A proline in a loop between two strands distinguished this site on the target, a bacterial helix-turn-helix transcriptional regulator. Small nonpolar side chains lay around it, with arginines and aromatic residues elsewhere in the site.

Target sequence: MVHNSNFCPDFHKAVELIGRRWSGAILREMLAGASRFTEIRSAIPEISDRMLSERLKELEAAGIVTRRVYAETPVRVEYLLTTKGGALEKVVTAIGEWAEEWCGGSPAKKDPAAAAPPPSLRSG

Starting minibinder, 69 residues: SDSEEEKLIEKYANDADVKPQALVVMNFKDMQENPEKYSEEDREDIKEMYDYSRERLREILATKERKAQ

The two are predicted to dock like this:
């Protein structure tokens, strides 16, 4: 049997990156257009500032997020998805769809809309 | 010291790599002295950015100084 490499290091690395606590939520908010630190934080009420800062640094180091500074008064900093980061849209969408079916039950609409659309979080 | 850092920032003030990080550092210092000029949200954004920008700025300035010898 020469088949001794079922483990895919690249797949594992991707899952370990996007599966870190809060990373998926951060990416989902950025895919929806959030770009300011405080905007992302406000969209994820349970995240601490330290945790958000660390996750953004990790995503930047991975080439998923980039930082842009604008010379405004006061200075404005934005976190933007790179092309690599934007390519995660279908991954994040698929996770959300799976989670809506299997994890939250119907919401109630849940958060989001409860189920569907009517509420506060993911589907809406 | 702060004075040495300020002199280096002034020396390279128009450098495309230096300017963005220097603005964060300078806004942080201004915010400490004039907090009423900044909303709470702006203060949090700048504070979050400061350590990163200061470290990055020091690295950039050191590189520019080595190349200028």
């Amino acid at each position: 049997m020469v088949h001794n490499s079922n483990f895919c290091p690249d797949f594992h690395k991707a899952v370990e990156l996007i599966g870190r606590r809060w990373s998926g939520a951060i990416l989902r908010e950025m895919l929806a257009g959030a770009s300011r630190f405080t905007e992302i934080r406000s969209a994820i009420p349970e995240i601490s500032d330290r945790m958000l800062s660390e996750r953004l640094k990790e995503l930047e180091a991975a080439g998923i997020v980039t930082r842009r500074v604008y010379a405004e008064t006061p200075v404005r900093v934005e976190y933007l998805l790179t092309t690599k980061g934007g390519a995660l849209e279908k991954v994040v969408t698929a996770i959300g769809e799976w989670a809506e079916e299997w994890c939250g039950g119907s919401p109630a609409k849940k958060d989001p809309a409860a189920a569907a659309p009517p509420p506060s979080l993911r589907s809406g | 010291s702060d004075s040495e850092e300020e002199k280096l920032i002034e020396k390279y003030a128009n450098d495309a790599d230096v300017k963005p990080q220097a603005l964060v550092v300078m806004n942080f210092k201004d915010m400490q002295e004039n907090p009423e000029k900044y909303s709470e949200e702006d203060r949090e954004d700048i504070k979050e950015m400061y350590d990163y920008s200061r470290e990055r700025l020091r690295e950039i300035l050191a590189t520019k100084e080595r190349k200028a010898q």

All structures and binding effects were computed, not measured, and may be mistaken. Initially, the binder's second helix lay against target V69, A71 and V75, its following loop met target P74, and its third helix reached target R36, F37, T38 and R67. Each round compared an edited binder with the parent, the best design up to that point.

## Round 1

The predicted effect of D45→T + E48→N + M49→N + Y52→R on binding was strongly detrimental. In the parent's third helix, D45 had formed a salt bridge with target R36, E48 had met target F37 and S53, and M49 and Y52 had rested against target R67. The variant could not be placed reliably, perhaps because charge pairing and nonpolar surface were removed together.

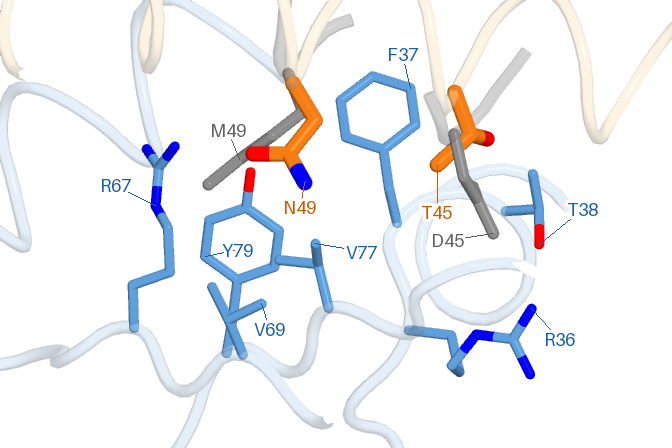
M49→N and D45→T are overlaid on the parent's pose near target R36, T38, R67 and V77, with old side chains gray, new ones orange and target residues blue. Dashes in these pictures mark polar contacts in a single prediction; a bond that most other predictions lack is treated as absent in the text.

## Round 2

Swapped into the parent, P20→A + V24→L + E44→R + Y52→Q severely impaired predicted binding. Binder P20 and V24 had both touched target V69, while E44 sat near the like-charged target D49. Arginine might have relieved that repulsion, but the combination gave no dependable complex in which to check.

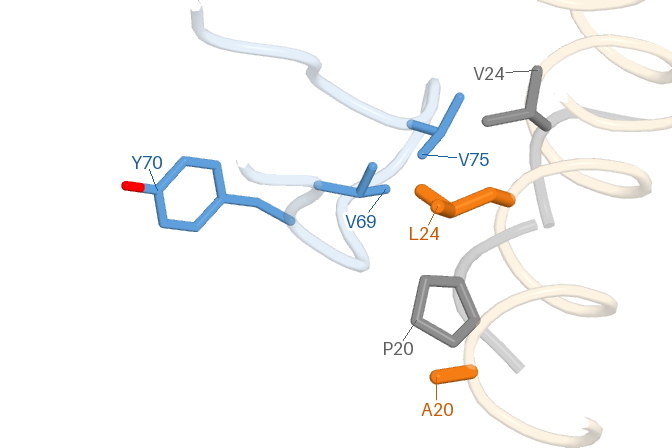
V24→L and P20→A are overlaid on the parent's pose beside target V69, Y70 and V75.

## Round 3

Binding was modelled for E41→L + D45→E, and the result was a large loss relative to the parent. Binder E41 had only grazed target T38, whereas D45 had engaged both its backbone and target R36. Glutamate kept the charge but added a carbon, possibly spoiling that geometry, although the variant's placement was too uncertain to tell.

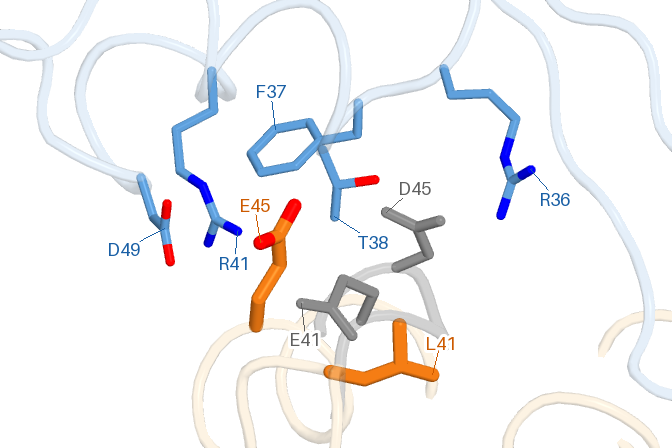
D45→E and E41→L are superimposed on the parent's pose near target R36, T38 and R41.

## Round 4

Against the target, L23→M + Y38→M made for a much worse binder in the prediction. Binder L23, in the second helix, had contacted target A71, and the loop residue Y38 had covered target P74. No clear binding mode emerged. Aromatic rings stack well on proline, an interaction that flexible methionine may not have replaced.

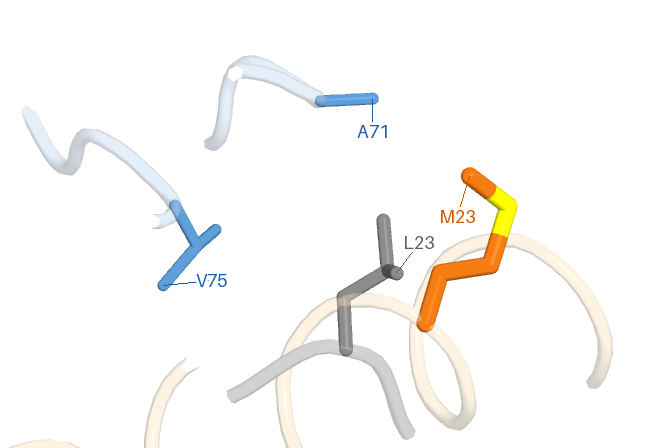
L23→M is overlaid on the parent's pose beside target A71 and V75.

## Round 5

With L23→P + Y38→A on the binder, computed binding was far below the parent's. Alanine removed the ring that had met target P74, and proline, lacking a backbone hydrogen-bond donor, could have distorted the helix facing target A71. The model did not settle on an orientation.

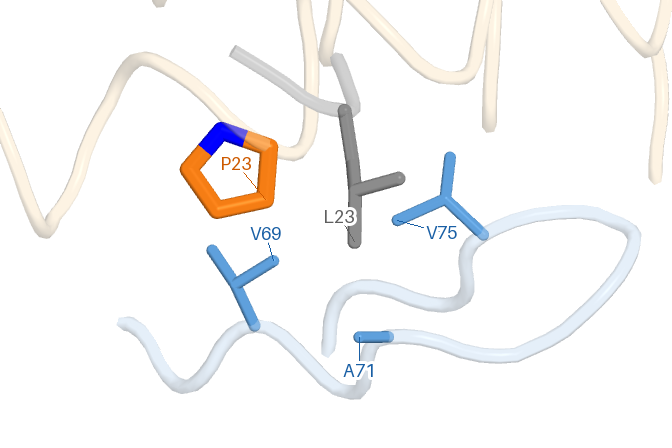
L23→P is shown with target V69, A71 and V75.

## Round 6

The modelled effect of M49→N + Y52→R on binding was highly detrimental. This pair from round 1 thus sufficed to leave the complex uncertain. Asparagine was probably too short to reach target R67 and V77 as methionine had, and the new arginine may have repelled R67.

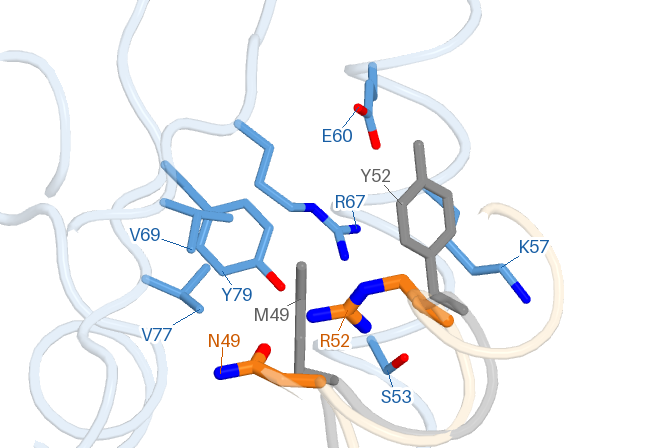
M49→N and Y52→R are superimposed on the parent's pose near target K57, E60, R67 and V77.

## Round 7

Introduced into the parent, P20→V + L23→V + D42→L + E48→T greatly weakened predicted binding. Leucine could not preserve the salt bridge from binder D42 to target R36, and the other edits reshaped side chains facing target V69, A71 and F37. No reliable structure clarified their separate roles, and the starting design remained the parent.

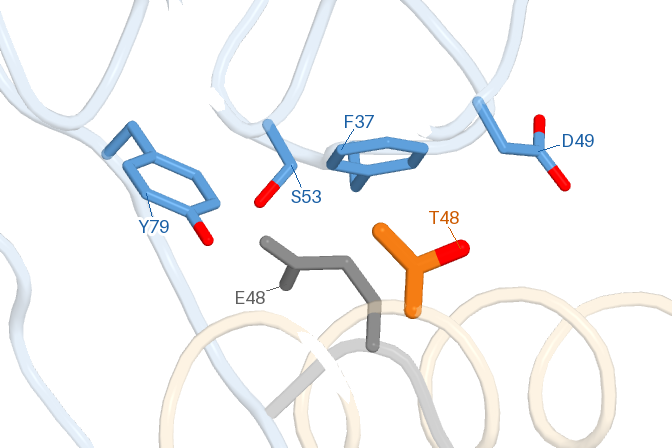
E48→T is shown with target F37, D49, S53 and Y79.

## Round 8

For L23→W + M49→Q, the binding prediction was a large gain over the parent. Binder W23 kept leucine's contact with target A71, extended to E72 and V75, and hydrogen-bonded to the E72 backbone. Where methionine had simply leaned on target R67 and V77, binder Q49 hydrogen-bonded to R67 and Y79 while still touching V77. Glutamine plausibly suited this partly polar surface by combining similar reach with an amide tip, though neither edit was tested alone.

Elsewhere, binder Q21 gained a hydrogen bond to target R67, and binder E48 left target S53 and replaced E44 as the acid close to target D49. Both edits were carried forward.

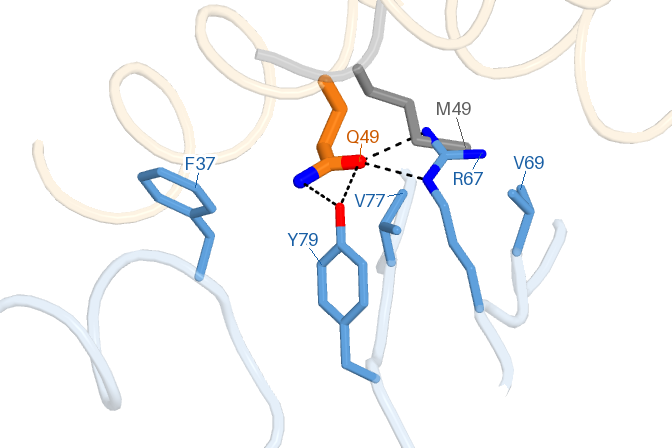
M49→Q is shown with target R67, V77 and Y79.

## Round 9

N27→I + D45→I was predicted to make a far poorer binder. Binder I27 still touched target V75 but lost asparagine's hydrogen bond to its backbone. Binder I45 gave up the salt bridge with target R36 and merely brushed V75, while W23 moved its hydrogen bond from the backbone of target E72 to that of P74. Nonpolar bulk appeared to be a poor substitute for the polar contacts.

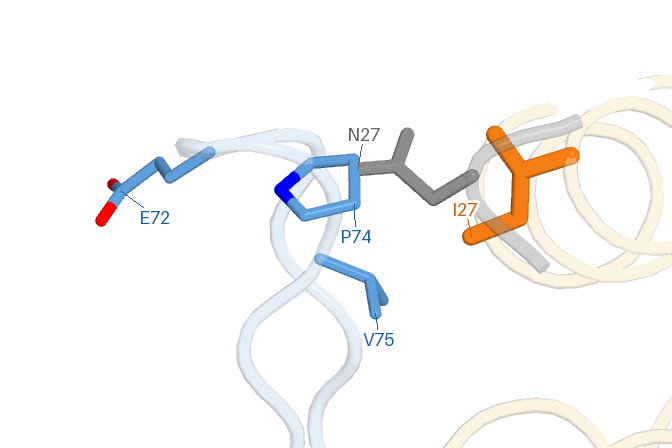
N27→I is shown beside target E72, P74 and V75.

## Round 10

With P20→F + W23→A + E44→I + E48→D, expected binding fell steeply from the parent's level. The edits eliminated the salt bridge from binder E44 to target R41, removed tryptophan from beside the target loop, added bulk opposite target V69 and retained an acid facing target D49. The variant had no trustworthy placement, leaving the cause unresolved.

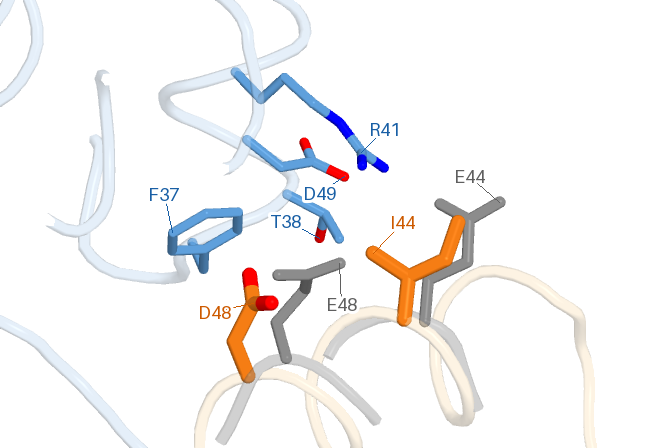
E48→D and E44→I are overlaid on the parent's pose near target F37, R41 and D49.

## Round 11

The computed effect of E41→D + D45→A on binding was strongly unfavorable. Binder E41 had been peripheral, but D45 had lain against target R36 and T38 and paired with the arginine's charge. Losing that polar side chain seemed the likelier cause, although no convincing complex was obtained.

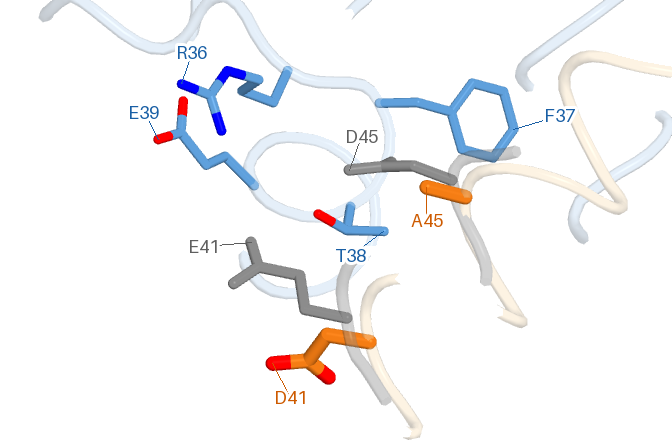
D45→A and E41→D are shown with target R36, F37, T38 and E39.

## Round 12

Placed in the parent, Q21→V + V24→F + D42→Q + Q49→A sharply reduced modelled binding. Both binder glutamines that had hydrogen-bonded to target R67 were lost, as was the charge pairing binder D42 with target R36. Phenylalanine may also have crowded target V69, but the new contacts could not be assigned.

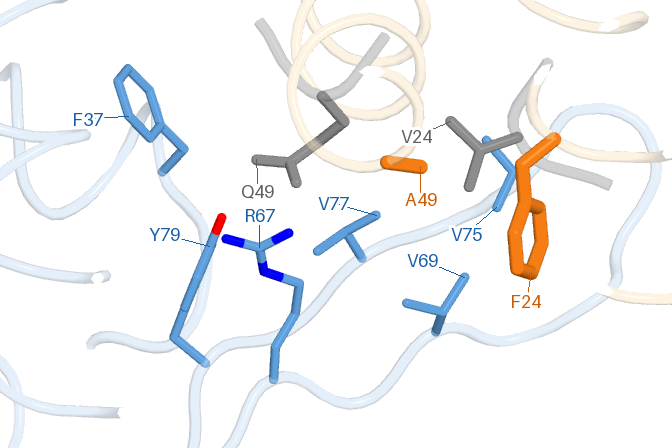
Q49→A and V24→F are shown with target R67, V69, V75 and Y79.

## Round 13

Binding was computed for Y38→M + D45→L, and the result was a heavy loss against the parent. The binder lost its ring over target P74 and one of its acids beside target R36, and its orientation became uncertain. Y38→M had also appeared in round 4, but an accompanying edit obscured its contribution each time.

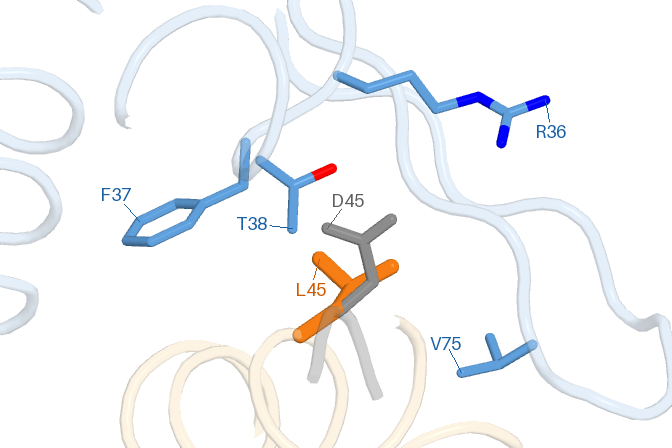
D45→L is shown with target R36, T38 and V75.

## Round 14

Against the target, W23→A + N27→Q + D45→N + E48→N made for a better predicted binder. Binder A23 retained only the contact with target A71. However, Q27, a carbon longer than asparagine, hydrogen-bonded to the backbones of both target E72 and V75 and rested on P74 and V75, apparently taking over part of tryptophan's role.

In the binder's third helix, N45 exchanged the salt bridge with target R36 for a hydrogen bond to T38. Binder N48 stayed against target F37 without holding a negative charge near D49, which probably eased repulsion. Binder K19 also reached target A71, and V24 moved from target V69 to V75. All four edits were carried forward, their individual contributions unknown.

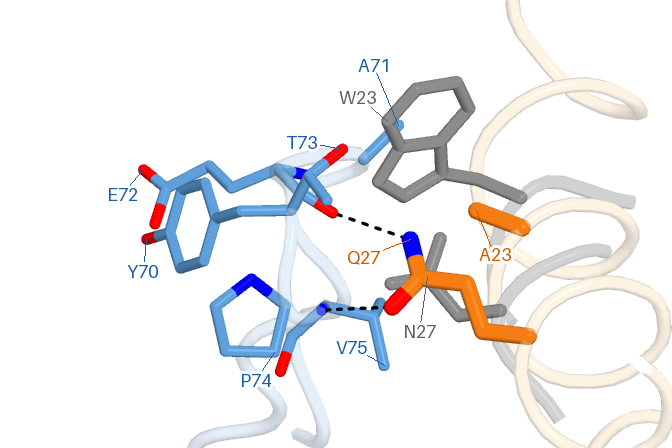
N27→Q and W23→A are shown beside target A71, E72, P74 and V75.

## Round 15

With E41→R + N45→L on the binder, predicted binding was down relative to the parent. Binder position 41, previously without a stable contact, now brought a positive charge close to target R36. Binder L45 touched target V75 but forfeited the hydrogen bond to T38. Repulsion, the missing bond or both could explain the decline.

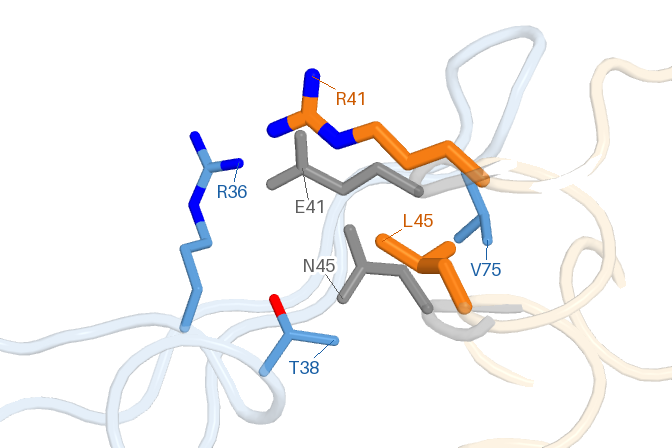
N45→L and E41→R are shown with target R36, T38 and V75.

## Round 16

The expected effect of K19→Q + V24→L + Q27→S + N45→E on binding was severely detrimental. Binder S27 lost both hydrogen bonds to the target loop backbone, presumably for lack of reach, and Q19 scarcely met target A71. Binder L24 added contact with target V69 and E45 formed a salt bridge with target R36, but these evidently did not compensate.

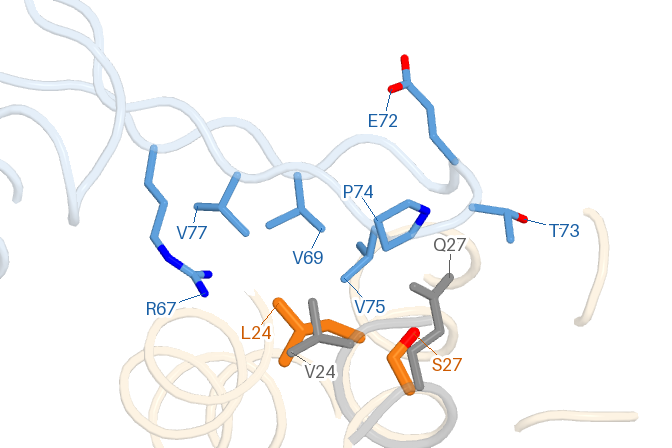
V24→L and Q27→S are shown with target V69, E72, P74 and V75.

## Round 17

Swapped into the parent, Y38→W + N48→L greatly impaired computed binding. Binder W38 did not maintain tyrosine's contact with target P74, and L48 lay against target D49, R50 and S53 instead of F37. The binder shifted, gaining nonpolar contacts through V24 and F28 but losing those of K19 and P20, along with Q21's hydrogen bond to target R67. The larger ring, or leucine among polar neighbors, may have been a poor fit.

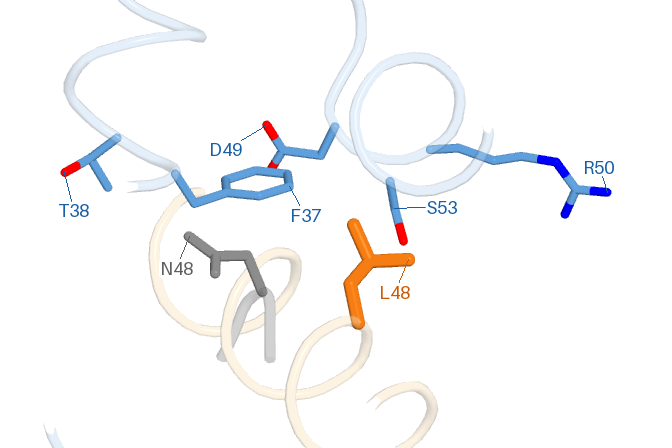
N48→L is shown with target F37, D49, R50 and S53.

## Round 18

For Q21→F + V24→L + Q27→A + Q49→M, modelled binding showed a large loss relative to the parent. The three binder glutamines had supplied hydrogen bonds to target R67, Y79 and the loop backbone. Their nonpolar replacements could not reproduce these, which probably explained the lack of a well-defined complex.

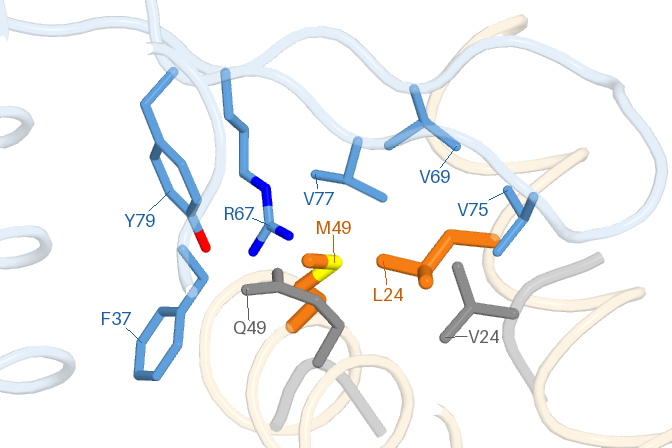
Q49→M and V24→L are shown with target R67, V69, V77 and Y79.

## Final design and target preferences

The best design came from round 14 and was predicted to bind far better than the start, from which it differed by L23→A + N27→Q + D45→N + E48→N + M49→Q. Its interface was modelled with confidence.

Final sequence: SDSEEEKLIEKYANDADVKPQAAVVMQFKDMQENPEKYSEEDRENIKNQYDYSRERLREILATKERKAQ

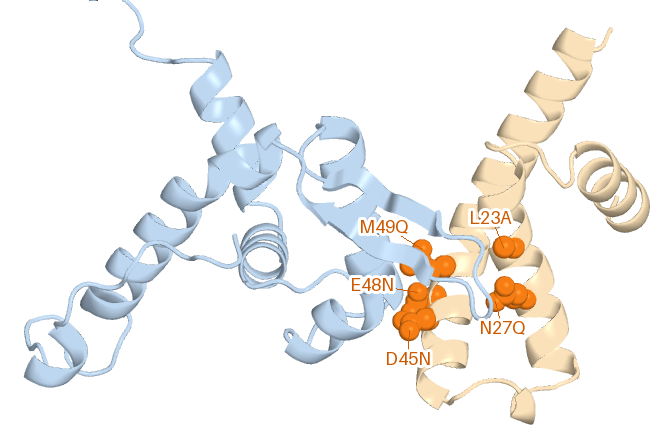
The final complex is shown with the target pale blue, the binder pale orange and the side chains that differ from the start as orange spheres.

The predictions favored neutral amides able to hydrogen-bond and pack at once, although grouped edits made each positional preference an inference. Glutamine at binder position 27 engaged the backbone of target E72 and V75. Glutamines at binder positions 21 and 49 converged on target R67, with Q49 also meeting V77 and Y79. Asparagine suited binder position 45, beside target T38, and position 48, against target F37, when accompanied by the other edits of round 14.

Around these, the favored binder kept K19, P20 and V24 against target A71, V69 and V75, respectively, and Y38 and D42 against target P74. Binder position 23 accommodated tryptophan or, alongside Q27, alanine. Binder Y52 lay against target K57 and R67 and hydrogen-bonded to E60, while binder E44 and E55 formed salt bridges with target R41 and K57.

The predictions disfavored combinations that put nonpolar residues at binder positions 21, 27 or 45, shortened 27 or 49, replaced Y38 or Y52, or introduced arginine near target R36 or R67. Overall, they favored polar groups of suitable reach over added hydrophobic bulk.